# Designing a minibinder for an HPF/RaiA family protein

The starting design is an 88-residue minibinder that rests its second and third helices against an HPF/RaiA family ribosome-associated protein from Rhodocyclaceae.

Target sequence: MKVEVQAKGLSAATFFRQHARKRMNVALGRFRDSVQTITVHLSDINGPRGGADKLCRIVVRLKNSSLVVIEELGDDIFKVIDKVADRVHQSVSRQVGRVNRAARGQHRTITQLQLLPEAV

Starting binder: MSAEEYIRRLERLIEILSRLVNRAERMEDAKRLIAIAERYLERADRVAEGLHRAMEEDPNADEARARRLAFRLHRLQSRLKRVKARNA

In silico complex, binder last:
Amino acid sequence: MKVEVQAKGLSAATFFRQHARKRMNVALGRFRDSVQTITVHLSDINGPRGGADKLCRIVVRLKNSSLVVIEELGDDIFKVIDKVADRVHQSVSRQVGRVNRAARGQHRTITQLQLLPEAV
Amino acid sequence: MSAEEYIRRLERLIEILSRLVNRAERMEDAKRLIAIAERYLERADRVAEGLHRAMEEDPNADEARARRLAFRLHRLQSRLKRVKARNA
């Protein structure tokens, strides 16, 4: 499952990108049949003052075009990534459950329509 | 170059960079030290990239140590950015 990670302008970015890919693959792997795209943005948002200035934002697009967006801020980018992974797992799990129940309803409706004679 | 050799080189660069950033934080006019520190940061980033590639080929590489070094380098970059903004 492909996870796109952007970490432009961060020193040692390769390490943070790889950690994000690994964590998001673990968090979302069981939903791969429902997920279309996964995009992660890593950045440093506070300039000169410091503090909780490391941002991780994930956007997950599901195959039915639903979006799940999770964003976390903190002072340790490895920990921020971990927190985003946990939250996105929970959010995608809930959204996929909703979609699956709706799809069962639509399938039943489509089956009934297929049995109706076509009006000319 | 092996992952262990990259780790040792990265440690040396981070030590140098830490001293430069520490000194620049104490100075009112640190423009020269900032320029030198930025050159060391660029070199350290290249070594970190090489380290990551070497670790992909070596399952026995010390990943925990490499991650700690990556974190330290990133924090030094953040500190250097703050010093640079103060000297703008």
């Amino acid at each position: 499952m492909k996870v796109e990670v952007q970490a432009k302008g961060l020193s040692a970015a390769t390490f943070f990108r790889q950690h994000a890919r690994k964590r998001m693959n673990v968090a979302l792997g069981r939903f791969r049949d429902s997920v279309q795209t996964i995009t992660v943005h890593l950045s440093d948002i506070n300039g000169p003052r410091g503090g909780a200035d490391k941002l991780c934002r994930i956007v997950v697009r599901l195959k039915n075009s639903s979006l799940v967006v999770i964003e976390e801020l903190g002072d340790d980018i490895f920990k921020v990534i971990d927190k985003v992974a946990d939250r996105v797992h929970q959010s995608v799990s809930r959204q996929v459950g909703r979609v699956n129940r709706a799809a069962r309803g639509q399938h039943r409706t489509i089956t009934q329509l297929q049995l109706l004679p076509e009006a000319v | 170059m092996s992952a262990e050799e990259y780790i040792r080189r990265l440690e040396r660069l981070i030590e140098i960079l830490s001293r430069l950033v520490n000194r620049a934080e104490r100075m009112e006019d640190a423009k020269r030290l900032i320029a030198i520190a930025e050159r060391y940061l660029e070199r350290a980033d290249r070594v970190a990239e090489g380290l990551h590639r070497a670790m992909e080929e070596d399952p026995n590489a010390d990943e925990a140590r490499a991650r700690r070094l990556a974190f330290r380098l990133h924090r030094l970059q953040s500190r250097l950015k703050r010093v640079k903004a103060r000297n703008a």

Binder L51, H52, M55, A66 and A70 surround target F15. Binder D45 and Q77 hydrogen-bond to the target loop around S11, while binder H74 and S78 reach target K54.

All structures and binding effects here are computed by modelling the interface, not measured. Each variant is compared with the baseline, the best design so far.

## A to V at position 66, R to H at position 82

Is this pair expected to enhance or reduce affinity?

Prediction: It is expected to reduce it. Binder V66 keeps alanine's contact with target F15, but binder M55 loses that ring, perhaps through crowding. Binder residue 82 shifts from target P48 to R49. Neither replacement can be blamed individually.

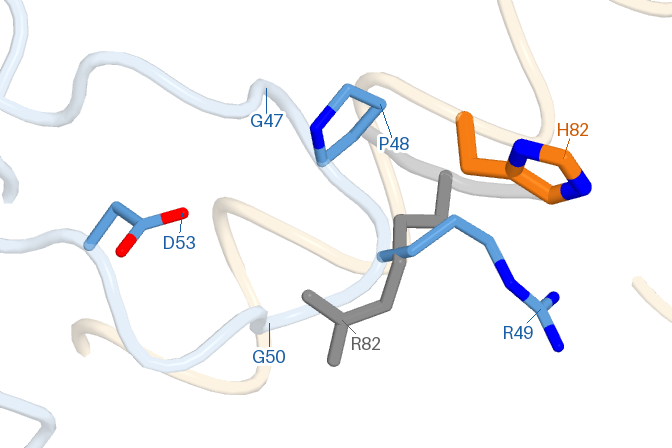
R to H at binder position 82 beside target P48, R49 and G50, with the old side chain gray, the new one orange and target residues blue. In every panel, a dashed line is a polar contact in that particular model; the text counts only contacts that most of the models share.

## L to M at position 41, K to R at position 81

Do these replacements leave the binder binding better or worse than the baseline?

Prediction: Worse. Binder residue 41 only grazes target S11 either way. Binder R81 hydrogen-bonds to the backbone of target G9, which lysine merely brushes, so the contacts do not explain the decline.

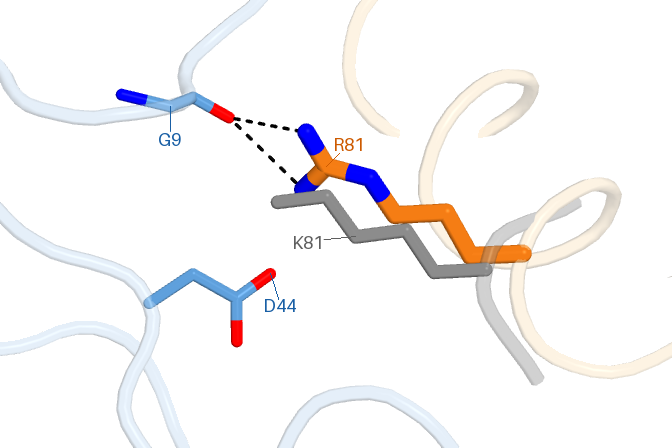
K to R at binder position 81, with target G9 and D44.

## M to W at position 55

Does this replacement compromise binding?

Prediction: Yes, it does. Binder M55 lies against target F15, whereas tryptophan leaves it and only skims target Q18. The flexible methionine probably fits where a broad, rigid ring cannot.

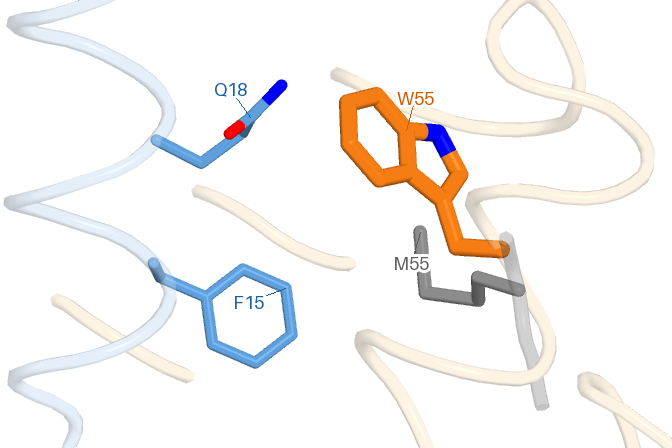
M to W at binder position 55, with target F15 and Q18.

## A to R at position 85

Does this variant bind better than the baseline?

Prediction: Yes, far better. Alanine has no steady target contact, but binder R85 hydrogen-bonds to both the side chain and backbone of target N46. Binder S78 and K81 also engage N46. Arginine's reach and hydrogen-bond donors appear to anchor this loop. The variant becomes the baseline.

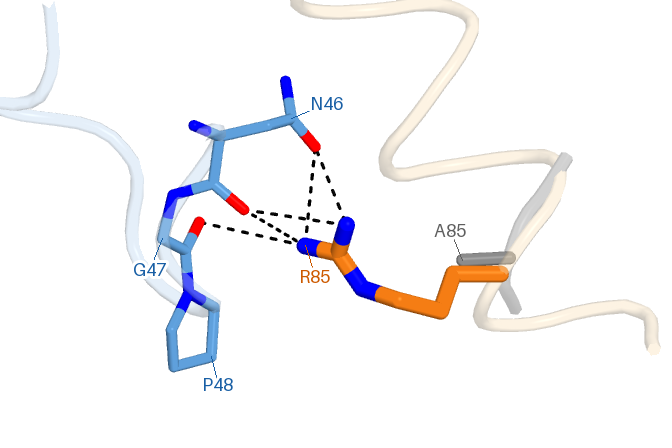
A to R at binder position 85, with target N46, G47 and P48.

## R to H at positions 67 and 82

What would you expect this pair to do to binding strength?

Prediction: Probably weaken it greatly. In the current baseline, binder R67 hydrogen-bonds to target H19 and touches F78. The shorter histidine keeps F78 and meets F15 but loses the bond. Binder residue 82 moves from target G50 to P48, and binder S78 releases target N46. Either replacement could be responsible.

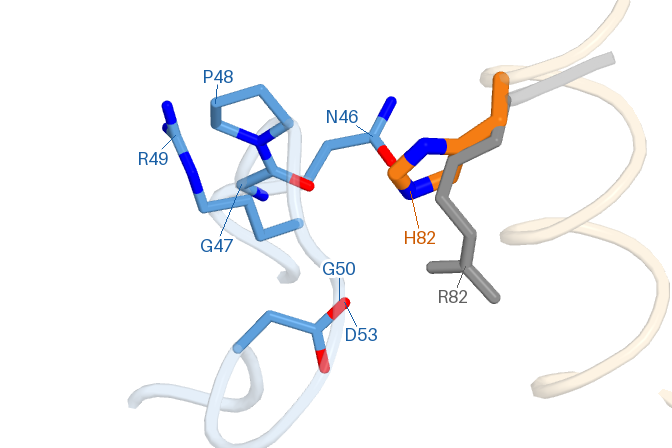
R to H at binder position 82, with the target loop from N46 to G50 and D53.

## Q to E at position 77

Does this replacement strengthen, weaken or preserve binding?

Prediction: It weakens it sharply. Binder Q77 hydrogen-bonds to target S11 and the backbone of G9 and S11, and leans on L10. With glutamate, the binder cannot be placed reliably. Glutamate cannot donate hydrogen bonds as the amide does, and its charge probably suits this loop poorly.

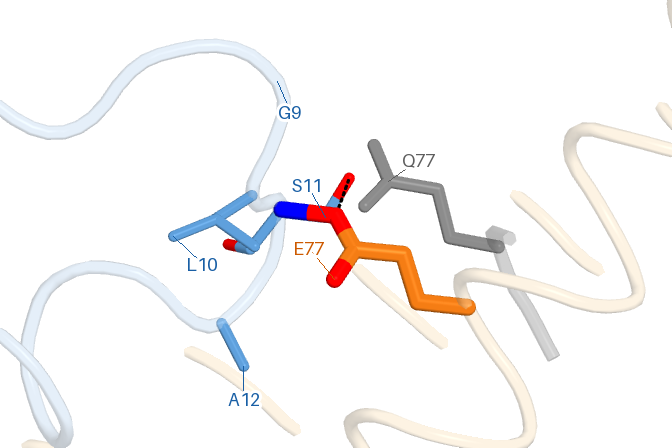
Q to E at binder position 77, with target G9, L10, S11 and A12.

## H to F at position 52

Is this replacement expected to enhance or reduce affinity?

Prediction: Neither, so the baseline stays. Both rings lie against target T14, F15 and Q18, suggesting that shape matters more here than polarity. Added contacts elsewhere, with target F78 and D75, bring no clear benefit.

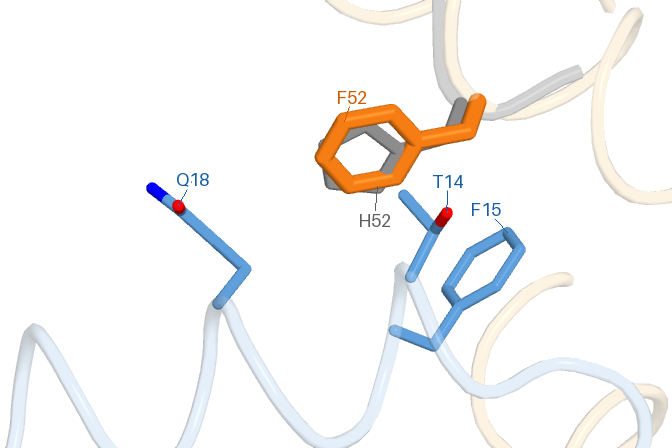
H to F at binder position 52, with target T14, F15 and Q18.

## E to N at position 49, A to G at position 70

Is binding better or worse with this pair?

Prediction: Much worse. Binder E49 only grazes target T14, while binder A70 sits against target F15. The variant has no dependable modelled position. Glycine removes a contacting methyl group and may loosen the helix, but its effect is not isolated.

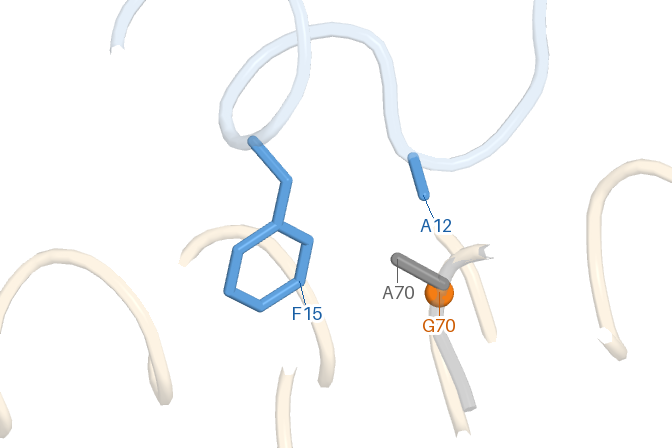
A to G at binder position 70, with target A12 and F15.

## R to I at position 67

Does this replacement compromise binding?

Prediction: Yes, severely. Binder I67 keeps arginine's contact with target F78 but cannot hydrogen-bond to H19. Binder H52 also loses target Q18, and binder S78 loses target N46. As histidine also drops the H19 bond, this position seems to need a long polar side chain.

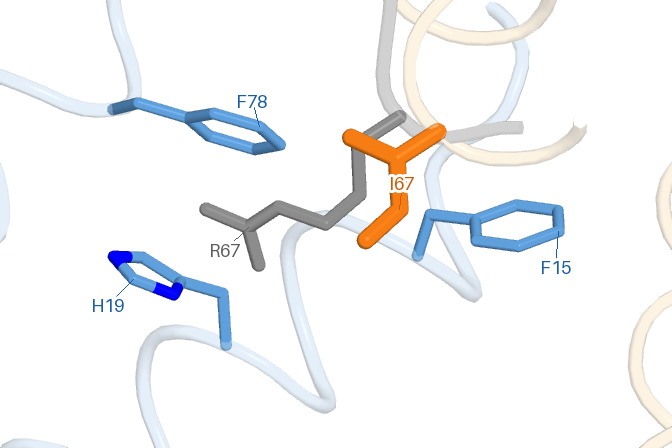
R to I at binder position 67, with target F15, H19 and F78.

## A to Q at position 66

Does this variant improve on the baseline's binding?

Prediction: No, binding declines steeply. Binder A66 nestles against target F15, and with glutamine the docking becomes uncertain. Space is probably tight, consistent with the earlier valine variant.

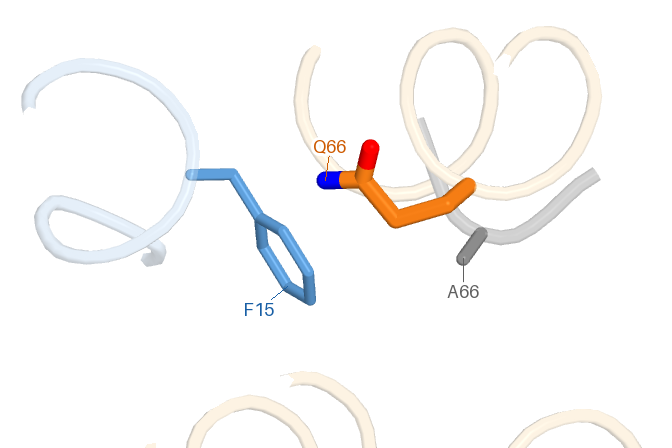
A to Q at binder position 66, with target F15.

## L to I at position 73

What, if anything, should this replacement do to binding?

Prediction: Probably weaken it greatly. Binder L73 touches target S11, whereas isoleucine touches A12. Branching nearer the backbone may disturb the fit, though this small shift hardly explains so large a loss.

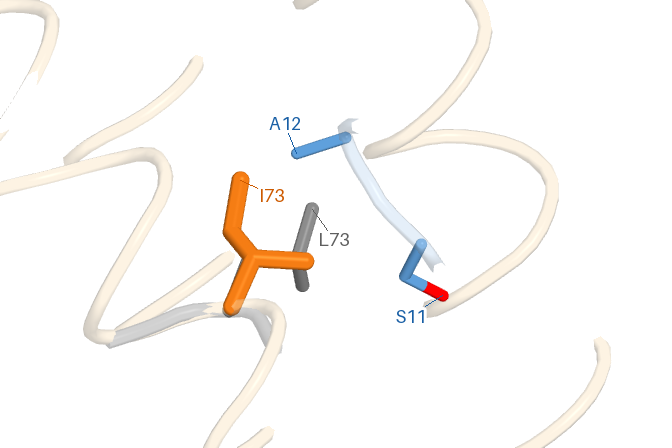
L to I at binder position 73, with target S11 and A12.

## F to V at position 71, H to S at position 74

By your best estimate, does this pair strengthen, weaken or preserve binding?

Prediction: It strengthens it. Binder V71 keeps target D76 and adds F78. Binder S74 gives up histidine's contact with target D44, keeps F16 and bonds to K54 through its own backbone. Binder A70 now reaches target F16 and F78, and binder R75 forms a salt bridge with target D75.

Smaller side chains may let the helix settle closer, though neither replacement earns the credit alone. Both join R85 in the baseline.

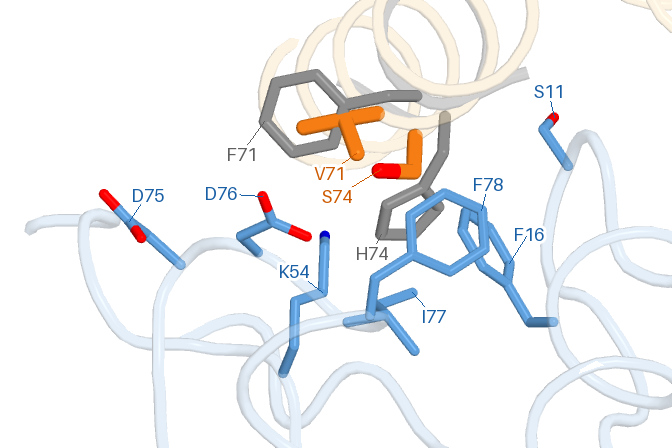
F to V at binder position 71 and H to S at 74, with target F16, K54, D75, D76 and F78.

## R to K at position 82

Is this replacement expected to enhance or reduce affinity?

Prediction: Neither, and the baseline is unchanged. Binder R82 now forms a salt bridge with target D53, while lysine only brushes the target loop from N46 to G50. That bridge therefore seems dispensable.

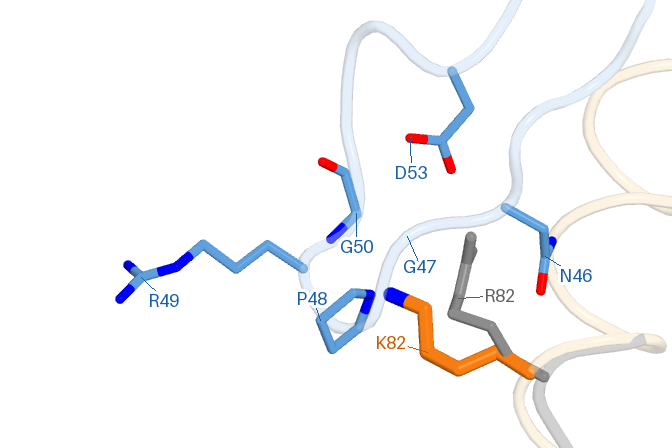
R to K at binder position 82, with the target loop from N46 to G50 and D53.

## H to F at position 52, V to R at position 71

Does this pair leave binding better or worse?

Prediction: About equal, so neither replacement is kept. Binder F52 again preserves histidine's contacts. Binder R71 keeps target D76 and F78 and adds a salt bridge to D76. However, binder R75 loses its bridge to target D75 and binder A70 loses target F78, so gains and losses may cancel.

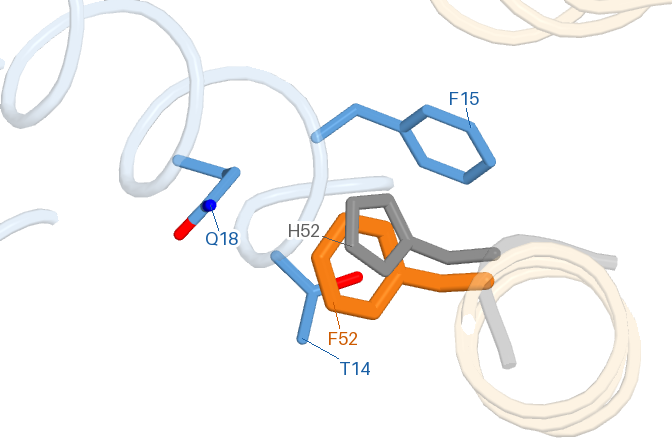
H to F at binder position 52, with target T14, F15 and Q18.

## A to E at position 48

Does this replacement compromise binding?

Prediction: Yes, it does. Binder A48 only skims target F15, while glutamate presses against A12 and F15. Placing a charge against these nonpolar residues probably costs more than the added contact returns.

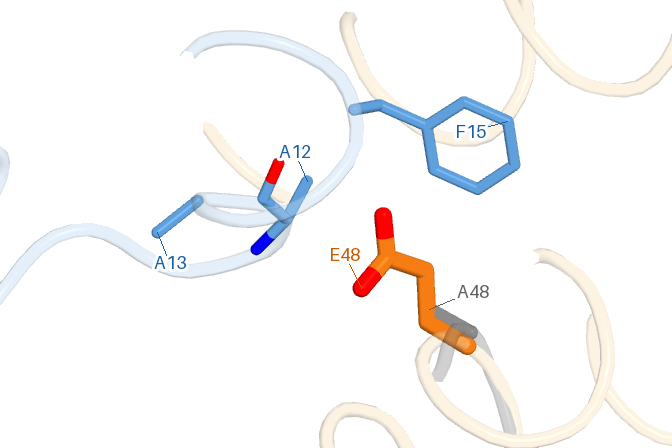
A to E at binder position 48, with target A12, A13 and F15.

## D to I at position 45, V to W at position 71

Does this variant bind better than the baseline?

Prediction: No, far worse. Binder I45 still touches target S11 but lacks aspartate's hydrogen bonds to S11 and the A12 backbone. Binder W71 keeps target D76 but loses F78. Binder A70 also loses target F78, and binder Q77 its bond to target G9. Lost hydrogen bonds, added bulk or both could be responsible.

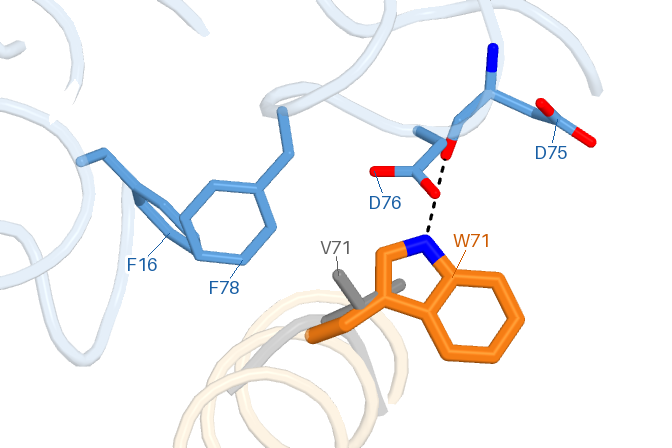
V to W at binder position 71, with target F16, D75, D76 and F78.

## What this target wants

The best design carries F to V at position 71, H to S at position 74 and A to R at position 85. It is predicted to bind far better than the start, with a confidently modelled interface.

Final binder: MSAEEYIRRLERLIEILSRLVNRAERMEDAKRLIAIAERYLERADRVAEGLHRAMEEDPNADEARARRLAVRLSRLQSRLKRVKRRNA

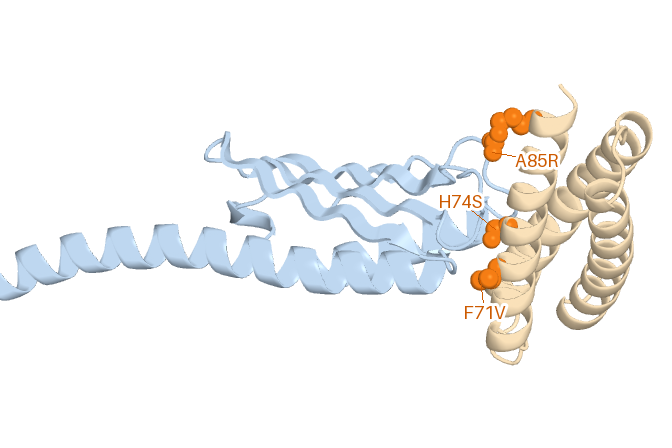
The final complex, with the target pale blue, the binder pale orange and side chains that differ from the start as orange spheres.

The predictions favor a close fit around target F15: small residues at binder positions 48, 66 and 70, flexible methionine at 55, and histidine or phenylalanine at 52. They favor hydrogen-bonding partners for the target's loops, especially binder Q77 at G9 and S11 and binder R85 at N46, supported by binder D45 and S78. Binder R67 and L73 are best retained. Valine at 71 with serine at 74 is favored as a pair, although 71 can accommodate arginine, and 82 accepts either arginine or lysine.

The predictions argue against extra bulk or charge beside target F15, an acid at binder position 77, a shorter side chain at 67 and isoleucine at 73. An added contact alone does not ensure better predicted binding.